Researcher: The target is the bacterial cyclic dipyrimidine nucleotide synthase CdnE.

Target sequence: MAKYTEDQLTSWTKPPSDSEQTKLENSEKMVREAISSDEKLSKKTIETFGQGSYANNTNVRLNSDIDINVKYSDGFYFDLPKDKSREDFGITLTSYSYEEYKDDVENALVNKFGRSEVVRKDKCITVKENSYRVETDVVPTWDYRRYSENGNYVQGTKFKTDKGIWIDNYPKQHIANGISKNNNTARRFKRLTRLHRKLRYKMIDDGGNVSDNITSFLLECLVWNVPNRIMNDYDTWTERLKQSIIYLYNNTREESSCKEWGEVSELLYLFHGGRKWTSKDVNSYMVLLWNHLEF

Starting minibinder: MTEKKFESEEARIEFLKSEFEDNLSRFNNGEYLNDDEDGTLLTDLYIIVLVAKESLQGLGVVSEDILEKFKKLKKDYYDIKFR

A model of the two together, with the target as the first chain:
């Protein structure tokens, strides 16, 4: 006997309500206004856009927060092929630093929202929720280019944590790829992602021993790697969920079965490059989820 | 790194140009006002066009026409989304 009914699982695939969506959009708008009204930042080329579950349209009902990327574009960071230099591609340096930029963004947010509402963290600057906005993680980033030997590049974002670790991401390609898979699965990709994310919250709320290594971002990337047929070939959310867990379990038992898995962007490997998580973490999580669901 | 494969770079460029134009047309025709079951089509069309434009920039083949059309799209999107 499964723990949850088909109706319960179906309800957990749904996106935020219209009123929740309005709150999320208010949060993005207010951050955009804070950046554009700042005396120092208004003189720079800055793009403010959603990223993460809000922008990916995989955020869950009643547990929504928002990630906002604030990207500086008057300069960019880059990675070059090993036998090429910045002069080979005509790249010049700038004196404005990432550290100055993060400080300037924090100051703009404090000026807009007040010191008590703004919390600087290792990877972001958080604006606290209130009655008309949700908790908002603002990620100051720089434009980033990953160059190929022929001088072409892939555009992304790069930022430095307060602990000194550089992180690059491809949030726009992530969103675009998610739209494509959603279109190829009759909009089931994002619904299945929301279902997995909701169940993680349920297990945590019920006192389950969910590893901190299993993040919402990881879950979205895992569902990305689930074949479209698992979403398309079954008539119920119970069966789609069950089959997705079976697939993820079977393919994370041995690292060789998932070593080529990518993030949703398909620009970074999911299990390579010093990730917080491992395939073993995922395999264990699928057992925990299976047992929670009483499958 | 994983990348989608095309027969040639020219084939990829033609695909990206058609993605840009086709989805820009869908946006300008107001498809997000109808047949938008999830309520995401406005943003989806914007993001697809944006990614196509950025991909063409990385390939060194973005035109001034594409840049100008995208500039208008960006303004229209934000005016609609956050009115």

Modeller: All structures and binding effects here are computed and would need experimental confirmation.

Researcher: Binder I47, on helix 2, rests against target I175, A176 and I179. Is I47Q predicted to gain binding?

Modeller: No, it loses predicted binding. Of those contacts, glutamine keeps only I175. A polar amide probably suits this hydrophobic patch poorly, so I47 stays.

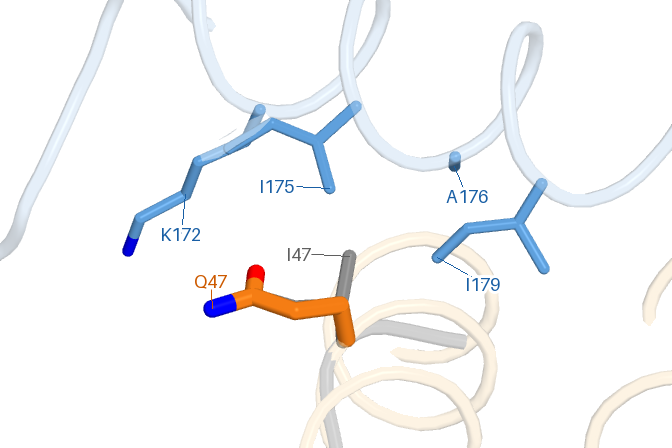
I47Q near target I175, A176 and I179, with the old side chain gray, the new one orange and target residues blue. The close-ups each come from a single predicted structure, whose polar contacts are dashed; the text follows the consensus of the predictions, so the two can differ.

Researcher: Binder D44 touches target I179, G58 makes a backbone hydrogen bond with Y153, and Y78 grazes R32 and T48. Does D44W+G58I+Y78S improve on the current lead?

Modeller: No, it is a large predicted step backward, with no reliable binding pose. Added bulk at 44 or 58 could obstruct docking, but no single substitution can be blamed.

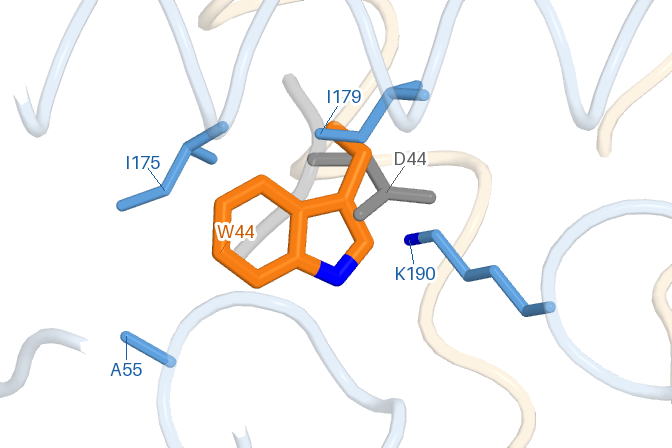
D44W with target A55, I175, I179 and K190.

Researcher: Binder I48, also on helix 2, contacts target I179. Would dropping I48M mean missing a better binder?

Modeller: Yes, it is predicted to bind better and becomes the current lead. Methionine reaches A176 as well as I179, so its longer, flexible side chain probably covers more of the hydrophobic patch.

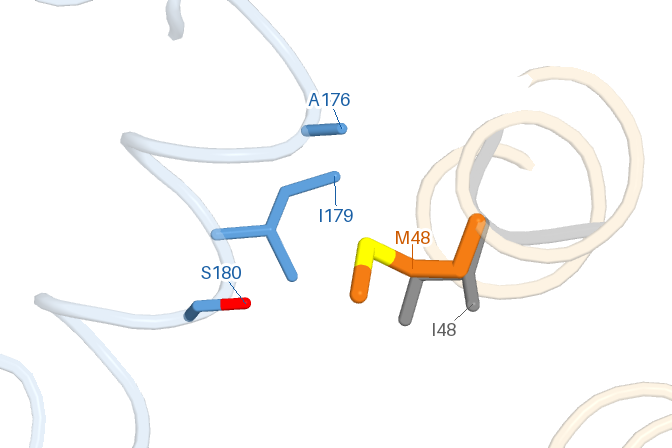
I48M with target A176, I179 and S180.

Researcher: Binder D38, E54 and K81 form salt bridges with target R187, K172 and E25, respectively. E54 also touches Q155 and sits near the like-charged E47. Does D38L+E54F+K81R gain binding?

Modeller: No, predicted binding falls sharply and no dependable pose emerges. Leucine and phenylalanine cannot pair with the target's positive charges, a plausible cause, though the substitutions are not separated.

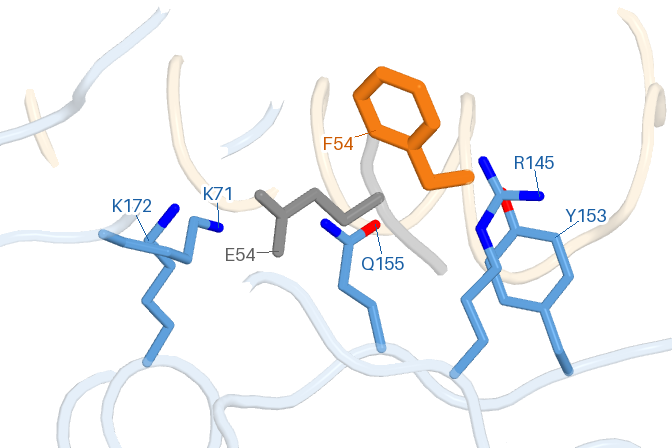
E54F, laid onto the earlier pose, with target K71, R145, Y153, Q155 and K172.

Researcher: Binder G58 bonds backbone to backbone with the target strand at Y153. Is G58L alone an improvement?

Modeller: No, it is a major predicted setback. Leucine lies against Y153 and Q155, but the backbone bond disappears. The binder shifts, gaining salt bridges from D44 to target R187 and K190 while losing its contacts from I47 to A176 and K81 to E25. Glycine probably permits a close approach that a bulky side chain prevents.

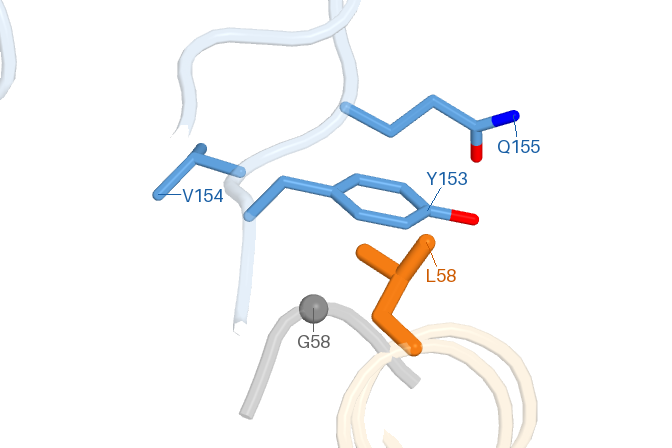
G58L with target Y153, V154 and Q155.

Researcher: Binder D36 has no lasting target contact, D44 touches I179, and Y78 leans on R32. Would I miss a better binder by dropping D36N+D44T+Y78D?

Modeller: No, predicted binding declines. N36 remains unengaged and T44 still touches I179, but D78 loses R32. The pose moves, pulling binder I47 off A176 and I179. Losing the aromatic ring against arginine may contribute, though that is not isolated.

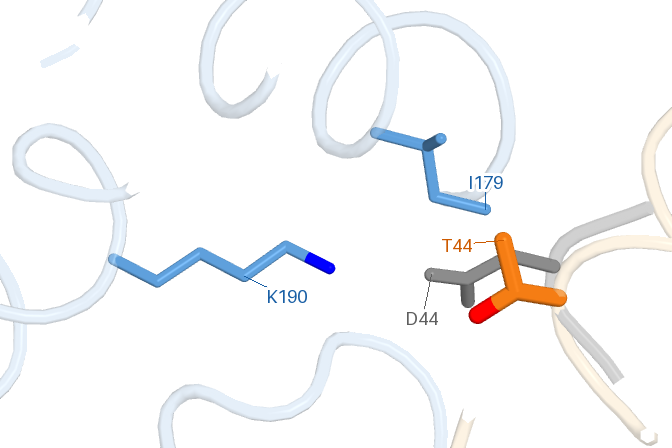
D44T with target I179 and K190.

Researcher: Binder T40, on helix 2, sits against target N57. Should T40S count as a gain in binding?

Modeller: No, the prediction is neutral, so T40 stays. Serine hydrogen-bonds to N57, while binder K81 trades target E25 for E28. Either small hydroxyl side chain seems adequate here.

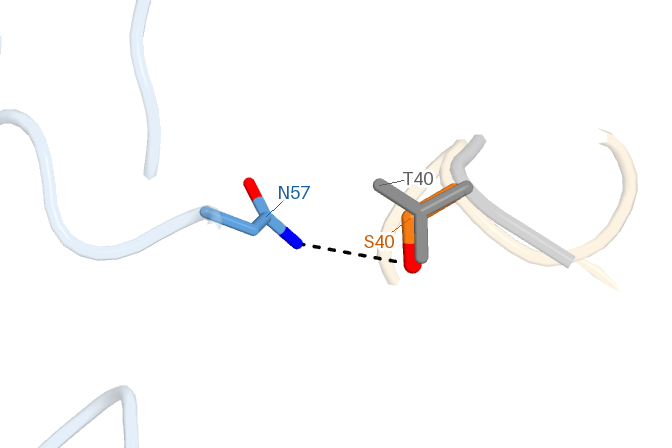
T40S with target N57.

Researcher: Binder D44 contacts target I179, while L59 and R83 only brush N152 and K29. Does D44Y+L59F+R83I beat the current lead?

Modeller: No, it is predicted to be far worse, without a credible pose. This again accompanies an aromatic residue at 44, which suggests crowding, but the other substitutions could be responsible.

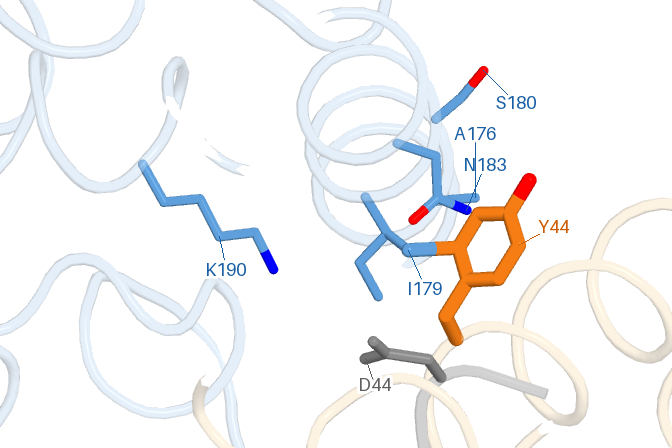
D44Y with target A176, I179, S180, N183 and K190.

Researcher: Binder T2 hydrogen-bonds to the backbone of target E266 and touches Y269. E3 and E9 skim E266 and N152. Would skipping T2A+E3R+E9Q cost me a better binder?

Modeller: No, predicted binding is about the same, and the current lead stands. A2 loses its steady contacts, R3 grazes E260 and E266, and Q9 grazes N150 and N152. These side chains may matter little, or their effects may cancel.

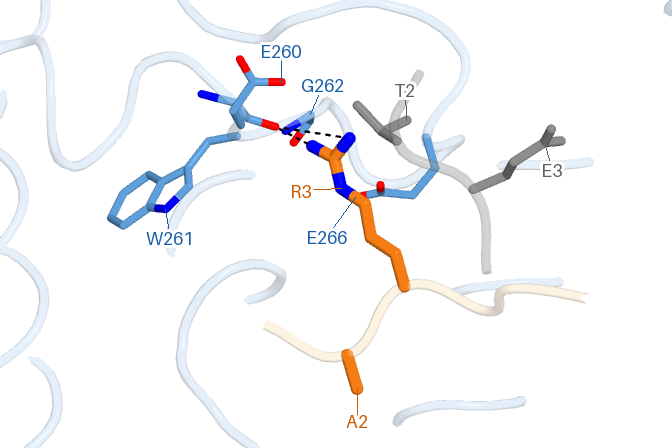
T2A and E3R with target E260, W261, G262 and E266, the old binder laid onto the new pose.

Researcher: Binder D38 pairs with target R187, M48 covers A176 and I179, and L50 rests on K172. Does D38N+M48W+L50K gain binding?

Modeller: No, it loses a great deal of predicted binding. N38 exchanges the salt bridge for a hydrogen bond to the P16 backbone. W48 adds contact with S180 and a bond to the A176 backbone, while K50 pairs with target E47 but sits near the positive K172. The pose shifts, and binder I47 leaves A176 and I179. Lost charge pairing, bulk and repulsion could each contribute.

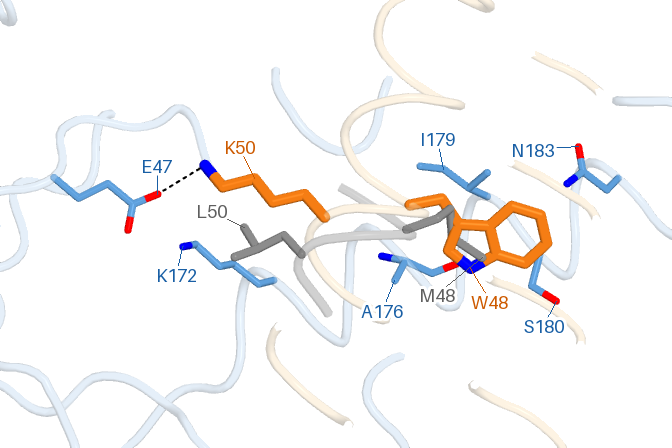
M48W and L50K with target E47, K172, A176, I179, S180 and N183.

Researcher: Binder M1 and E3 lightly touch target Y269 and E266, and L33 has no persistent contact. Is M1F+E3F+L33E an improvement?

Modeller: No, it is roughly equal in the predictions and is not carried forward. F1 lies against R146, L267, L268 and Y269, F3 meets E266 and L267, and E33 stays unengaged. The contacts don't explain why this extra packing brings no benefit.

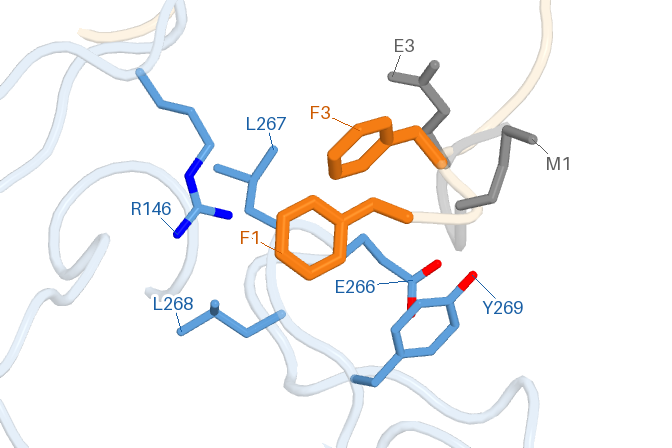
M1F and E3F with target R146, E266, L267, L268 and Y269.

Researcher: Binder M48 spans target A176 and I179. If I drop M48F, do I miss a better binder?

Modeller: No, it is expected to bind about as well, so M48 stays. Phenylalanine touches the same residues, suggesting that either hydrophobic side chain can cover this spot.

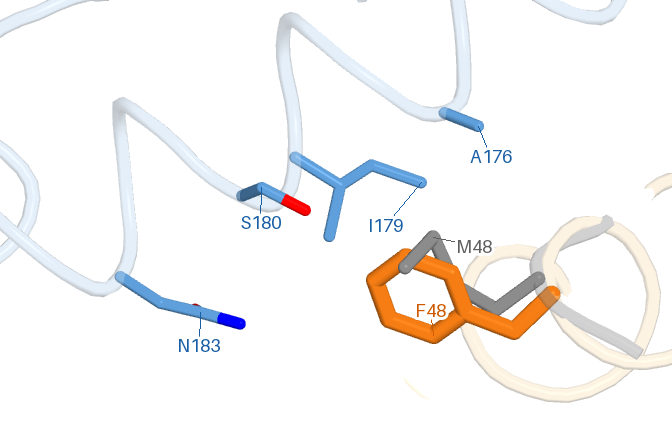
M48F with target A176, I179, S180 and N183.

Researcher: Binder V51, a helical turn further along, contacts target K172 and A176. Is V51F a gain-of-binding variant?

Modeller: No, the predicted loss is large. The ring keeps A176 but touches Q173 instead of K172, and binder I47 loses A176. The space probably suits compact valine, with a ring disturbing the neighbouring packing.

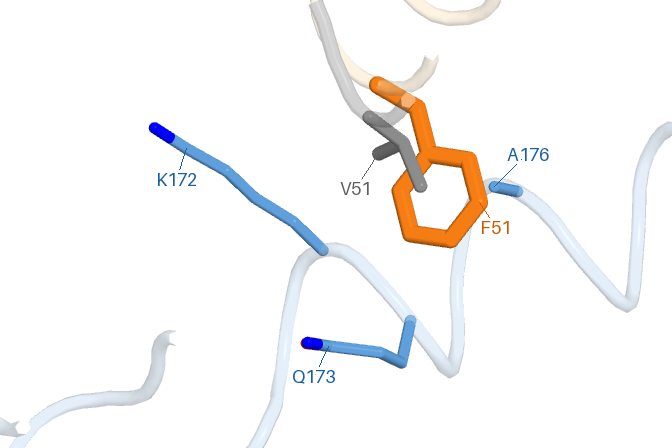
V51F with target K172, Q173 and A176.

Researcher: Binder E3 and S55 make glancing contact with target E266 and Q173, while loop residue V62 has no steady partner. Does E3G+S55T+V62A improve on the current lead?

Modeller: Yes, it is a predicted improvement and becomes the current lead. The G3 backbone hydrogen-bonds to E266, and binder M1 gains a backbone bond with E260 plus packing against G262 and E266. Neither T55 nor A62 holds a target contact. Glycine's flexibility may let the N-terminus settle onto this loop, but the credit belongs to the set.

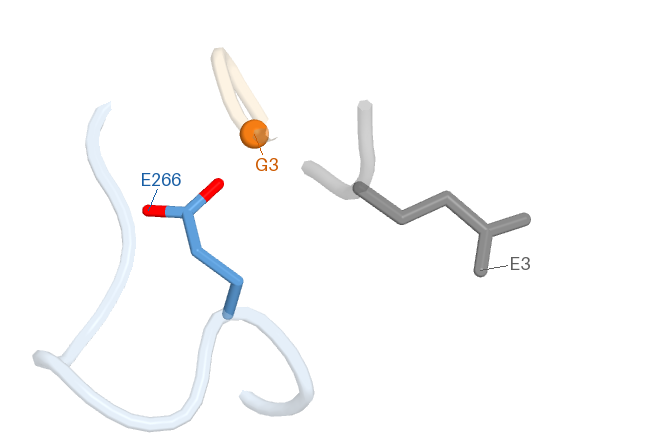
E3G with target E266.

Researcher: In this background, binder T40 only grazes target N57. Would leaving out T40S mean missing a better binder?

Modeller: No, predicted binding is about the same, so T40 stays. Serine also just brushes N57. Contacts appear elsewhere, including a hydrogen bond from binder Y78 to target R32, without a clear benefit. The threonine methyl seems to matter little.

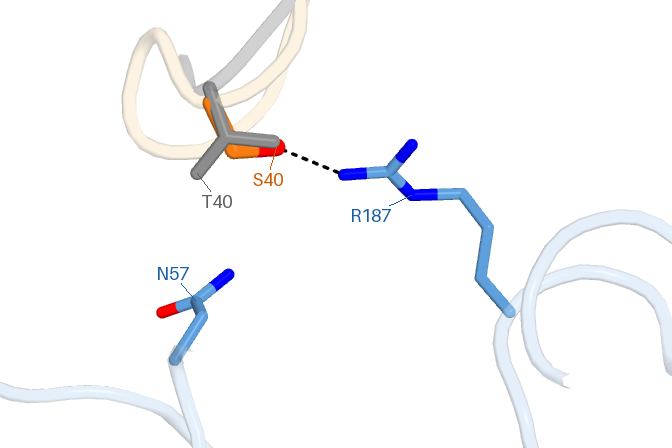
T40S with target N57 and R187.

Researcher: Which design comes out best, and what does this target want?

Modeller: The best predicted binder carries E3G+I48M+S55T+V62A: MTGKKFESEEARIEFLKSEFEDNLSRFNNGEYLNDDEDGTLLTDLYIMVLVAKETLQGLGVASEDILEKFKKLKKDYYDIKFR

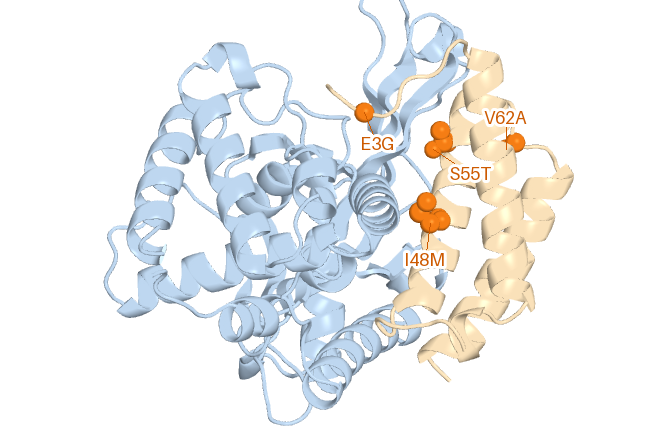
The final complex, with the target pale blue, the binder pale orange and side chains that differ from the start as orange spheres.

Modeller: The predictions favor a hydrophobic face on binder helix 2 against target I175, A176 and I179: isoleucine at 47, methionine or phenylalanine at 48, and compact valine at 51. They also favor glycine at 58, bonding to the Y153 backbone, and possibly a flexible N-terminus along the loop from E260 to Y269. Binder position 40 accepts threonine or serine.

Around that core, the best design pairs binder E37 and D38 with target R187, E54 with K172, and K81 with E25, while L50 rests on K172 and Y78 and F82 on R32. None of these is tested alone.

The predictions argue against polar glutamine at 47 and bulk at 51 or 58. Less certainly, they disfavor aromatics at 44, tryptophan at 48, lysine at 50, and losing the acids at 38 and 54 or the ring at 78.